Client: One arginine stands out on this target: it sits on a strand at the edge of a loop rich in lysine, arginine and histidine, and the starting antibody sets two aspartates against it. The target is the polymerase beta nucleotidyltransferase domain-containing protein from Methanosarcinales, and the antibody is shown as its VH and VL domains.

Target: MDETPTTLDEIAGKIVNTIHPEKIIIFGSPAYSEPTEKSDIGILVIMETAKREIERIVVVNKLIREHRKKIDFNILVKTPAEVKHRLEICDPVISETISIGKVLARRKITHKTTKPLIT

Starting design: VH: EVQLVESGGGLVQPGGSLRLSCAASGFIFLDDDMHWVRQAPGKGLEWVASIDPYLGFTSYADSVKGRFTISADTSKNTAYLQMNSLRAEDTAVYYCAREVQYGPLFGALAYWGQGTLVTVSS VL: DIQMTQSPSSLSASVGDRVTITCRASQSIFITVAWYQQKPGKAPKLLIYSSTKLHSGVPSRFSGSRSGTDFTLTISSLQPEDFATYYCQQSNALTVTFGQGTKVEIK

In silico complex, binder last:
């Protein structure tokens, strides 16, 4: 209560606690401050999964439904292998996301848990 | 104690190749991102390449794309920079740096090696 | 493509002067900026992280501030050991961007 979590911290927490991703990356402007309806914000969730991509996106959209009432997020959910392949072929969307995005959560290997990277 | 030690620099002719190593110790190698940063004589710092050693993601500066390859051997806690098709403008001191991903220094390049000199000259 | 425009490129100052160095991000950023000091023949040394926070062991005459996309490093009273080159830096998900550098010379 002493520190007010940002909207992005709340989003990261909901995703982490439910689907335990390897990494969450947010991109767009202005992605680090309080997002507004005018913000063009994308969220890349990186997780191991056998589900089809559309099914992954539905899950994430449901988790952040309350936040989506205020901000139109562009959601991508990829496996680590899919991201690695896209980077190897210089996919412009994934390459830009990795190069200019901010990591909101990352799995810590020594504890095998995903933690929000809160400021 | 965190240590980063670069090696593999030297004199090479244009069009040649070199492989740089950055041996890391004193931290969990898989938890952090590793970067190569270079500095030409009398010039500023220029980011070259980065790797997430856990997920295997890499990224490169436009000036080196297609010529340089960053990699990591997690069993040896070592990052590498394979430099091919070297040009005179690649002459620089090459540093490896660790980007801290947890704790109060999150996001900072708090740890740097001493650098290794690469000279590309005919 | 995020660019960090650092100014001035060089400056001359006397011991005791207040020195201000500015970096401007080319667009809105959501990452923090760090500031580094580099002396000839040495690796860069972290001074400021998270735009405003002083790294351990760095003298309190160094401070960082932010206003929108403008980031500032201030040395309140320049000392002889502060003559060096200073760089701002921002980190993205898997890239790093440096400013062009500011050389601080003794007058």
């Amino acid at each position: 209560m002493d520190e007010t979590p940002t909207t992005l911290d709340e989003i990261a927490g909901k995703i982490v606690n439910t689907i335990h991703p390897e990494k969450i990356i947010i991109f767009g402007s202005p992605a680090y401050s309080e997002p507004t309806e005018k913000s063009d914000i994308g969220i890349l969730v990186i997780m191991e999964t056998a589900k089809r991509e559309i099914e992954r996106i539905v899950v994430v959209n449901k988790l952040i439904r309350e936040h989506r009432k205020k901000i139109d997020f562009n959601i991508l959910v990829k496996t680590p292998a899919e991201v690695k392949h896209r980077l190897e072929i210089c996919d412009p969307v994934i390459s830009e996301t990795i190069s200019i995005g901010k990591v909101l959560a990352r799995r810590k290997i020594t504890h095998k848990t995903t933690k929000p990277l809160i400021t | 104690e965190v240590q980063l030690v670069e090696s593999g620099g030297g004199l090479v002719q244009p069009g040649g190749s070199l492989r740089l190593s950055c041996a890391a110790s004193g931290f969990i190698f898989l938890d952090d991102d590793m970067h190569w940063v270079r500095q030409a004589p009398g010039k500023g710092l220029e980011w070259v390449a980065s790797i997430d050693p856990y997920l295997g993601f890499t990224s490169y500066a436009d000036s080196v794309k297609g010529r340089f390859t960053i990699s990591a051997d997690t069993s040896k806690n070592t990052a590498y920079l394979q430099m091919n098709s070297l040009r005179a403008e690649d002459t620089a001191v090459y540093y490896c740096a660790r980007e801290v991903q947890y704790g109060p220094l999150f996001g900072a390049l708090a740890y740097w090696g001493q650098g290794t000199l690469v000279t590309v000259s005919s | 493509d995020i660019q960090m425009t650092q100014s001035p490129s060089s400056l001359s100052a006397s011991v005791g002067d207040r020195v201000t160095i500015t970096c401007r991000a080319s667009q809105s950023i959501f990452i923090t900026v760090a500031w580094y000091q580099q002396k000839p023949g040495k690796a860069p040394k972290l001074l400021i992280y998270s735009s405003t926070k002083l790294h351990s062991g760095v003298p309190s005459r160094f401070s960082g501030s932010r206003s929108g996309t403008d980031f500032t490093l201030t040395i309140s009273s320049l000392q002889p050991e502060d003559f060096a080159t200073y760089y701002c830096q921002q980190s993205n998900a898997l890239t790093v961007t440096f400013g062009q550098g500011t050389k601080v010379e003794i007058k």

Consultant: That arginine is Arg106, and H:Asp33 and H:Asp52 both form salt bridges with it. I number each chain sequentially as shown; H: and L: mark the antibody, and unprefixed residues belong to the target. Every structure here, and every gain, loss or tie, is a computed estimate and not a measurement.

Client: Start with the light chain's first CDR: L:F30K with L:I31Y. L:Phe30 packs against Ile26, Phe27, Tyr32 and Lys102, while L:Ile31 has no steady contact.

Consultant: The pair scores below the template, which stays as it is. The model gives neither new side chain a reliable position. Lysine brings positive charge towards Lys102 where an aromatic ring was, a possible reason, but the trial cannot separate the two substitutions.

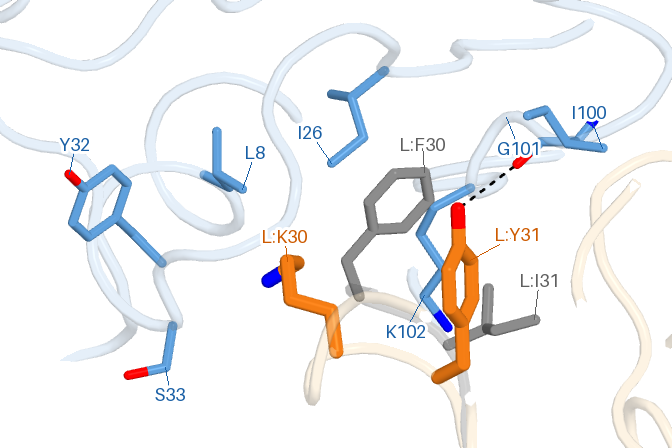
L:F30K and L:I31Y near Leu8, Ile26, Tyr32 and Lys102, with old side chains gray, new ones orange and target residues blue. Dashes in these pictures mark polar contacts in a single prediction; only those that persist from model to model count as bonds in the text.

Client: Next, H:L55A in the second heavy CDR. The leucine lies over Glu22, Lys23 and Pro80.

Consultant: It ranks far worse, so H:Leu55 remains. Alanine's placement is not predicted with confidence. It is much smaller than leucine, and lost nonpolar contact is the likely cause.

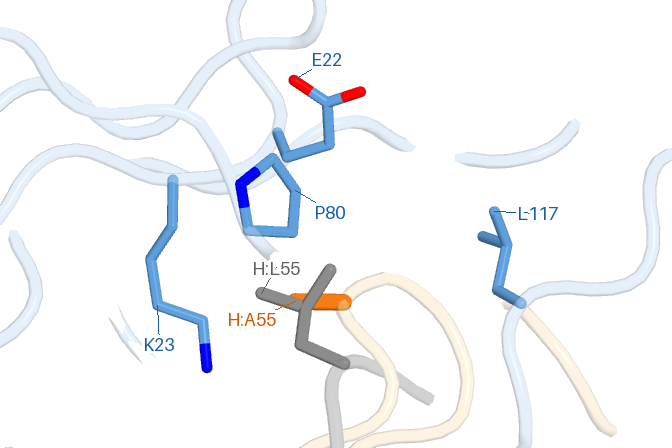
H:L55A beside Glu22, Lys23, Pro80 and Leu117.

Client: In the third light CDR, what about L:L94V? The leucine packs on Ile98, and its backbone pairs with that residue's backbone.

Consultant: Predicted binding is much weaker, and the template is unchanged. Valine is still nonpolar but shorter, so it may fill the space by Ile98 less well. That is an inference, since the valine has no dependable modelled pose.

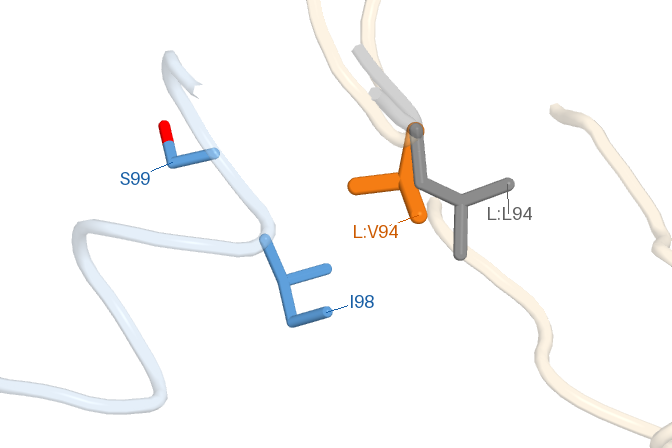
L:L94V beside Ile98 and Ser99.

Client: Two positions earlier is L:N92Q. The asparagine side chain hydrogen-bonds to the backbone of Ser99 and also touches Ile100.

Consultant: This one is disfavored by the calculation, and asparagine stays. Glutamine carries the same amide on a longer side chain, so length rather than polarity may be the problem. Where it would sit is uncertain.

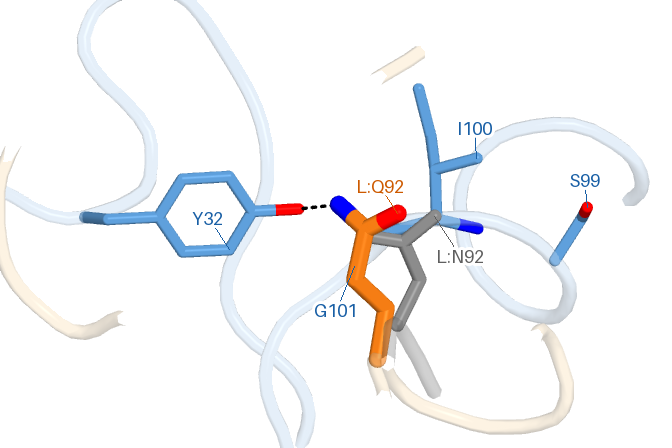
L:N92Q near Tyr32, Ser99, Ile100 and Gly101.

Client: Back to the first heavy CDR, with H:L30N and H:D33Y together. H:Leu30 packs on Ile109, and H:Asp33 bridges to Arg106.

Consultant: The trial ranks far below the template and is not carried forward. Neither replacement has a trustworthy position. Tyrosine is much bulkier than aspartate and may not fit at 33, but the result belongs to the pair.

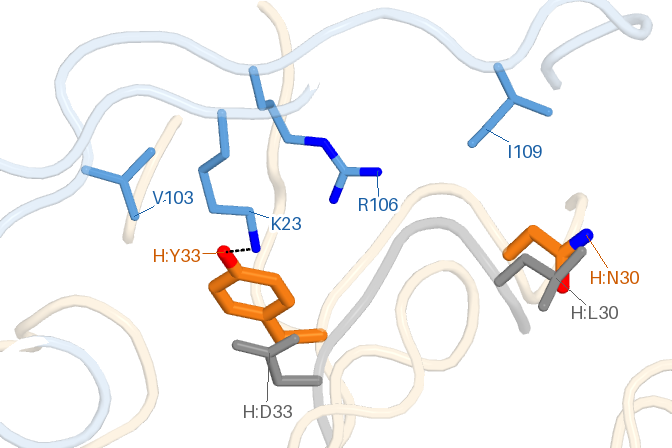
H:L30N and H:D33Y near Lys23, Val103, Arg106 and Ile109.

Client: Then L:A93N, a single substitution. The small alanine touches Ile25 and Ile98, and its backbone pairs with that of Gly101.

Consultant: It is inferior by the score, so L:Ala93 is kept. In this template, a larger, polar side chain may sit poorly between two isoleucines. The contacts it would make are not resolved.

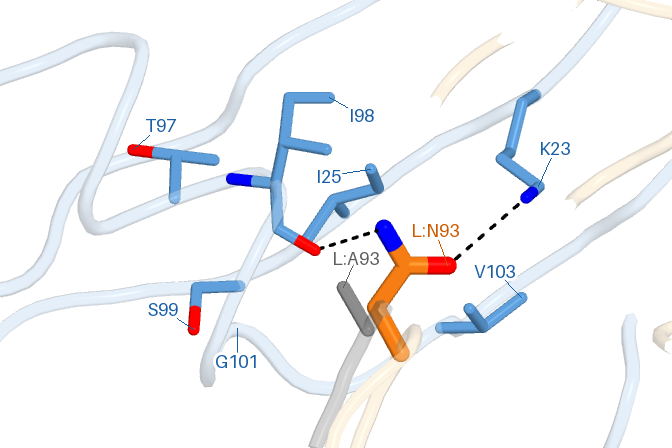
L:A93N near Lys23, Ile25, Ile98, Gly101 and Val103.

Client: Now H:D33Y with H:Y54F. H:Tyr54 hydrogen-bonds to Glu22 and packs on both Glu22 and Ile109.

Consultant: The score falls far below the template's, and both original residues stay. Phenylalanine lacks the hydroxyl that tyrosine can use for hydrogen bonding, and H:Asp33's charge is lost too. Which change matters more cannot be told, and the new poses are unclear.

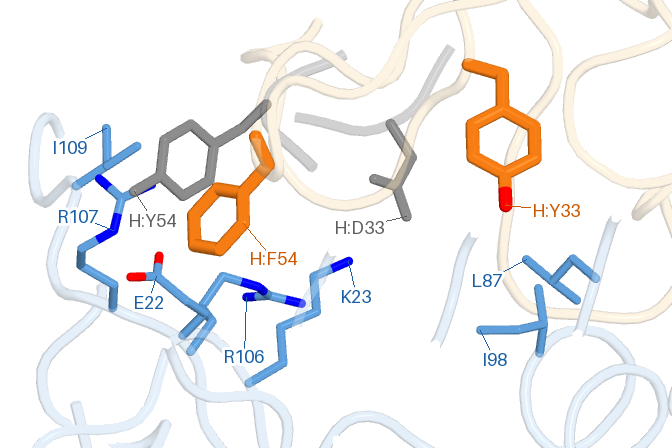
H:D33Y and H:Y54F near Glu22, Lys23, Arg106 and Ile109.

Client: What does H:D33G do on its own?

Consultant: The calculation strongly disfavors it, and the template holds. Glycine has no side chain to offer Arg106, which probably explains the drop. The model does not settle the loop's new contacts.

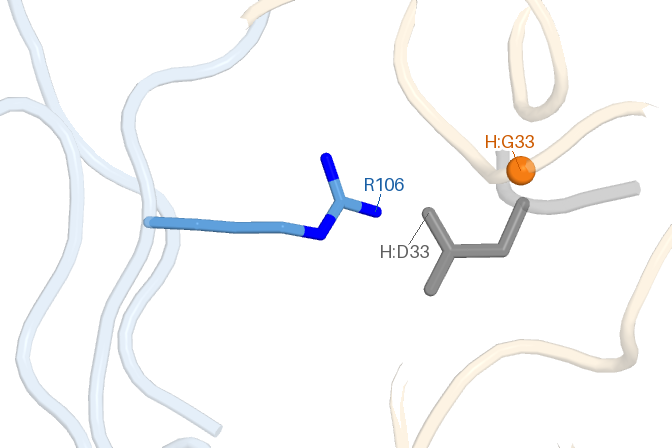
H:D33G facing Arg106.

Client: And H:D33N, which keeps a side chain of similar size but removes the charge?

Consultant: It ranks better and becomes the template. The contacts don't explain why: the salt bridge to Arg106 goes, and H:Asn33 shows no steady contact in its place. One can infer only that a negative charge is not essential at this position.

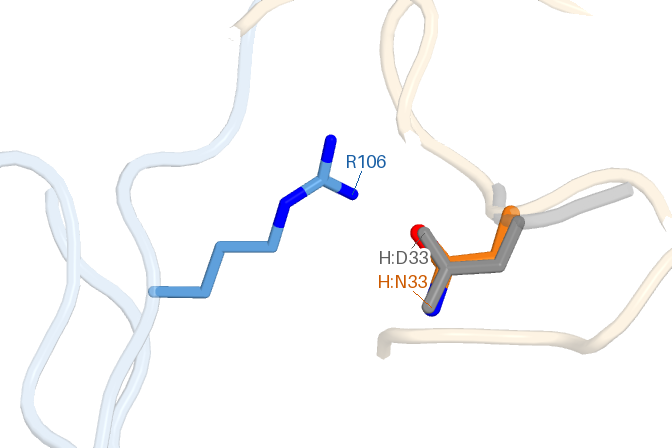
H:D33N facing Arg106.

Client: On that template, take H:F57D with L:F30Y. H:Phe57 packs among Ile46, Val83, Lys84, Leu87 and Ile98. L:Phe30 now only grazes Tyr32, Ser33 and Lys102.

Consultant: Predicted binding is far weaker, so both phenylalanines stay. Neither new residue is placed confidently. A charged aspartate is a poor match for a mostly nonpolar pocket, which may account for much of the loss, though L:F30Y is not tested alone.

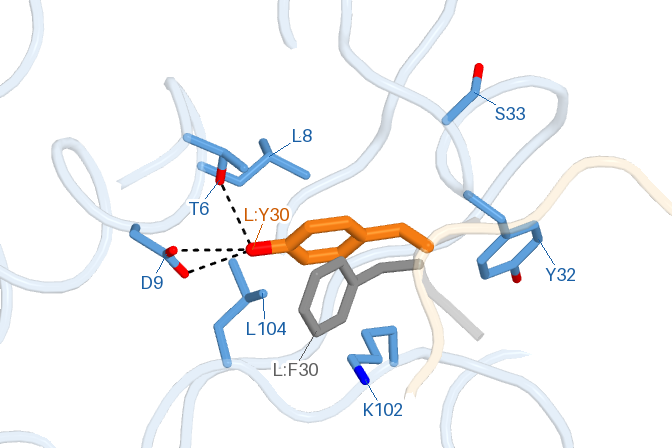
L:F30Y near Leu8, Tyr32, Ser33 and Lys102.

Client: L:I29M is next, in the first light CDR. The isoleucine packs on Lys102.

Consultant: This substitution is favored by the calculation and joins the template. L:Met29 packs on Ile26 instead. Methionine is also nonpolar but longer and more flexible, which may help it find that contact.

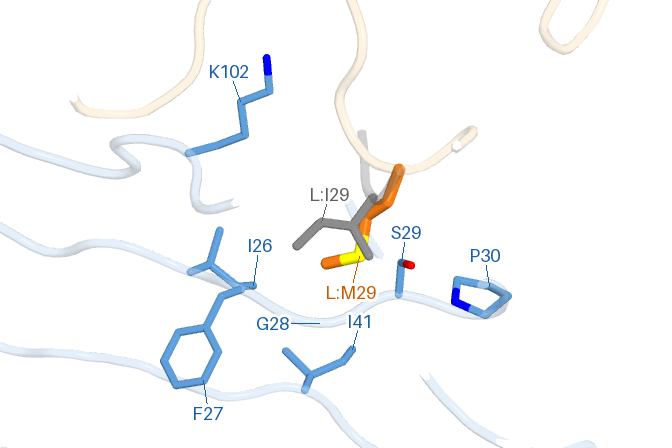
L:I29M near Ile26, Pro30, Ile41 and Lys102.

Client: Now H:P104V together with L:A93N, the latter already tried on the starting design. H:Pro104 has no steady contact, and L:Ala93 still touches Ile25 and Ile98.

Consultant: The pair is superior by the score and is carried forward. H:Val104 packs on Leu8, Asp9 and Leu104. L:Asn93 hydrogen-bonds to Lys23 and to the backbone of Ile98, packs on Ile25 and Val103, and keeps its backbone pairing with Gly101. The whole pose also shifts: H:Asn33 gains a hydrogen bond to Arg106, while H:Phe57 loses Ile46 and Pro80. The added contacts plausibly help, but credit cannot be divided. L:A93N scored worse alone, on a different template.

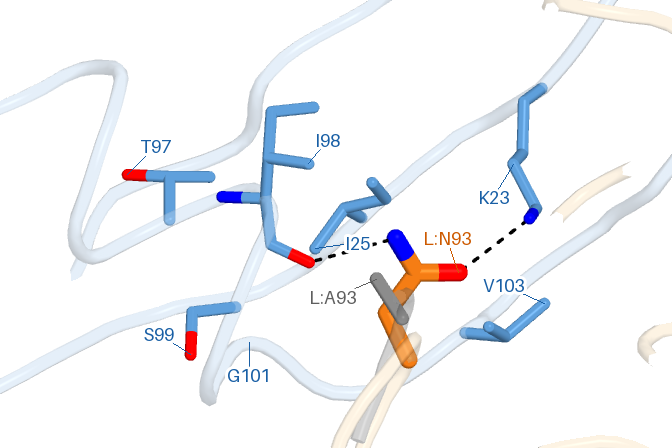
L:A93N near Lys23, Ile25, Ile98, Gly101 and Val103.

Client: Return to H:Phe57, this time with H:F57V. The ring packs on Val83, Lys84, Leu87 and Ile98.

Consultant: It ranks worse, and phenylalanine stays. Valine keeps Leu87 and Ile98 but loses Val83 and Lys84, as expected of a smaller side chain. Nearby, H:Leu55 trades Lys23 for Ile46, and H:Ile28 loses Thr110.

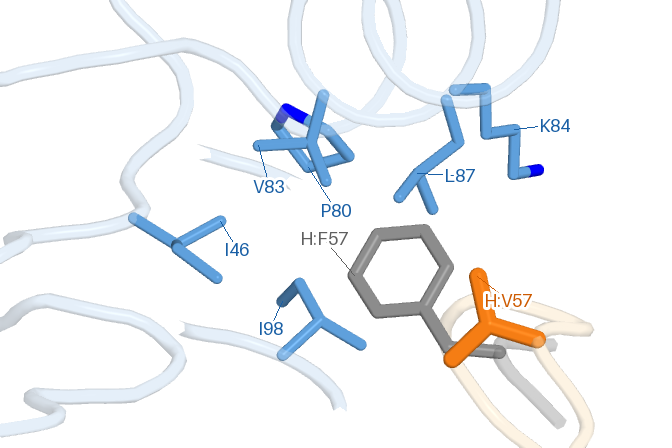
H:F57V near Val83, Lys84, Leu87 and Ile98.

Client: Finally, H:L30D with H:D31N. H:Leu30 packs on Ile109, and its backbone hydrogen-bonds to Arg106. H:Asp31 contacts Lys108 and Ile109, with a backbone hydrogen bond to Arg106.

Consultant: The trial scores above the template and replaces it. H:Asp30 forms a salt bridge with Lys112, a natural match of opposite charges. H:Asn31 keeps its hydrogen bonds to Arg106 and to the backbone of Ile109. Around them, H:Asp32 gains a salt bridge with Arg106 as H:Asp52 gives one up, H:Asn33 switches its hydrogen bond from Arg106 to Lys23, and H:Tyr54 loses its hydrogen bond to Glu22. The gain belongs to the pair.

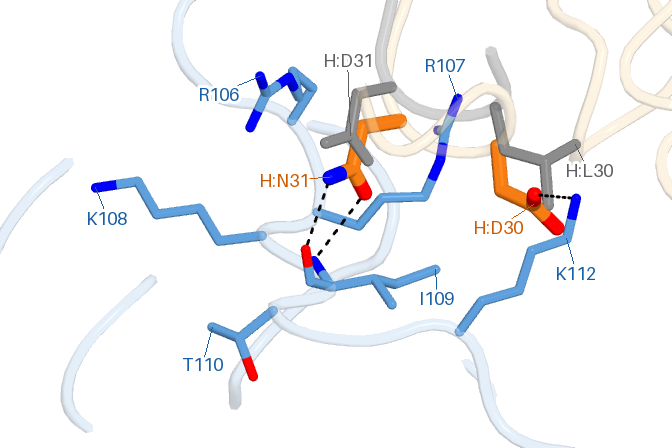
H:L30D and H:D31N near Arg106, Lys108, Ile109 and Lys112.

Client: So which design finishes best?

Consultant: The one from that last trial. It carries H:L30D, H:D31N, H:D33N, H:P104V, L:I29M and L:A93N, and it ranks far better than the starting design, with a confidently predicted interface.

Final design: VH: EVQLVESGGGLVQPGGSLRLSCAASGFIFDNDNMHWVRQAPGKGLEWVASIDPYLGFTSYADSVKGRFTISADTSKNTAYLQMNSLRAEDTAVYYCAREVQYGVLFGALAYWGQGTLVTVSS VL: DIQMTQSPSSLSASVGDRVTITCRASQSMFITVAWYQQKPGKAPKLLIYSSTKLHSGVPSRFSGSRSGTDFTLTISSLQPEDFATYYCQQSNNLTVTFGQGTKVEIK

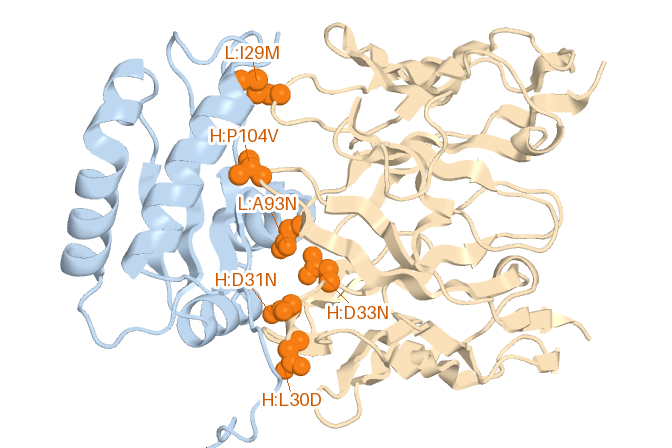
The whole final complex, with the target pale blue, the antibody pale orange and the side chains that differ from the start shown as orange spheres.

Client: What does this target want from a binder?

Consultant: The predictions favor matching two kinds of surface. The first is nonpolar. H:57 favors a large aromatic that reaches Val83, Leu87 and Ile98: valine scores worse, and aspartate fails badly, though in a pair. H:55 needs leucine's bulk over Glu22, Lys23 and Pro80, not alanine. L:94 favors leucine over valine, and L:29 favors methionine over isoleucine. L:Phe30 looks worth keeping, but both its replacements were tested only in pairs.

The second surface is basic: Lys23, Arg106 and Lys112. In the final model, H:Asp52, H:Asp32 and H:Asp30 bridge to them in that order. Acid is not best everywhere, however. H:33 favors asparagine over aspartate, while glycine, and tyrosine in both pairs, rank far worse. At H:30, aspartate does well alongside H:D31N, whereas asparagine does poorly alongside H:D33Y, so neither result is isolated.

Along the Ile98 to Gly101 stretch, L:92 favors asparagine over the longer glutamine. L:93 depends on context: asparagine loses alone on the starting design but wins later alongside H:P104V. The things to avoid are trimming the nonpolar contacts, putting charge into the pocket at H:57, and placing bulk or nothing at all at H:33.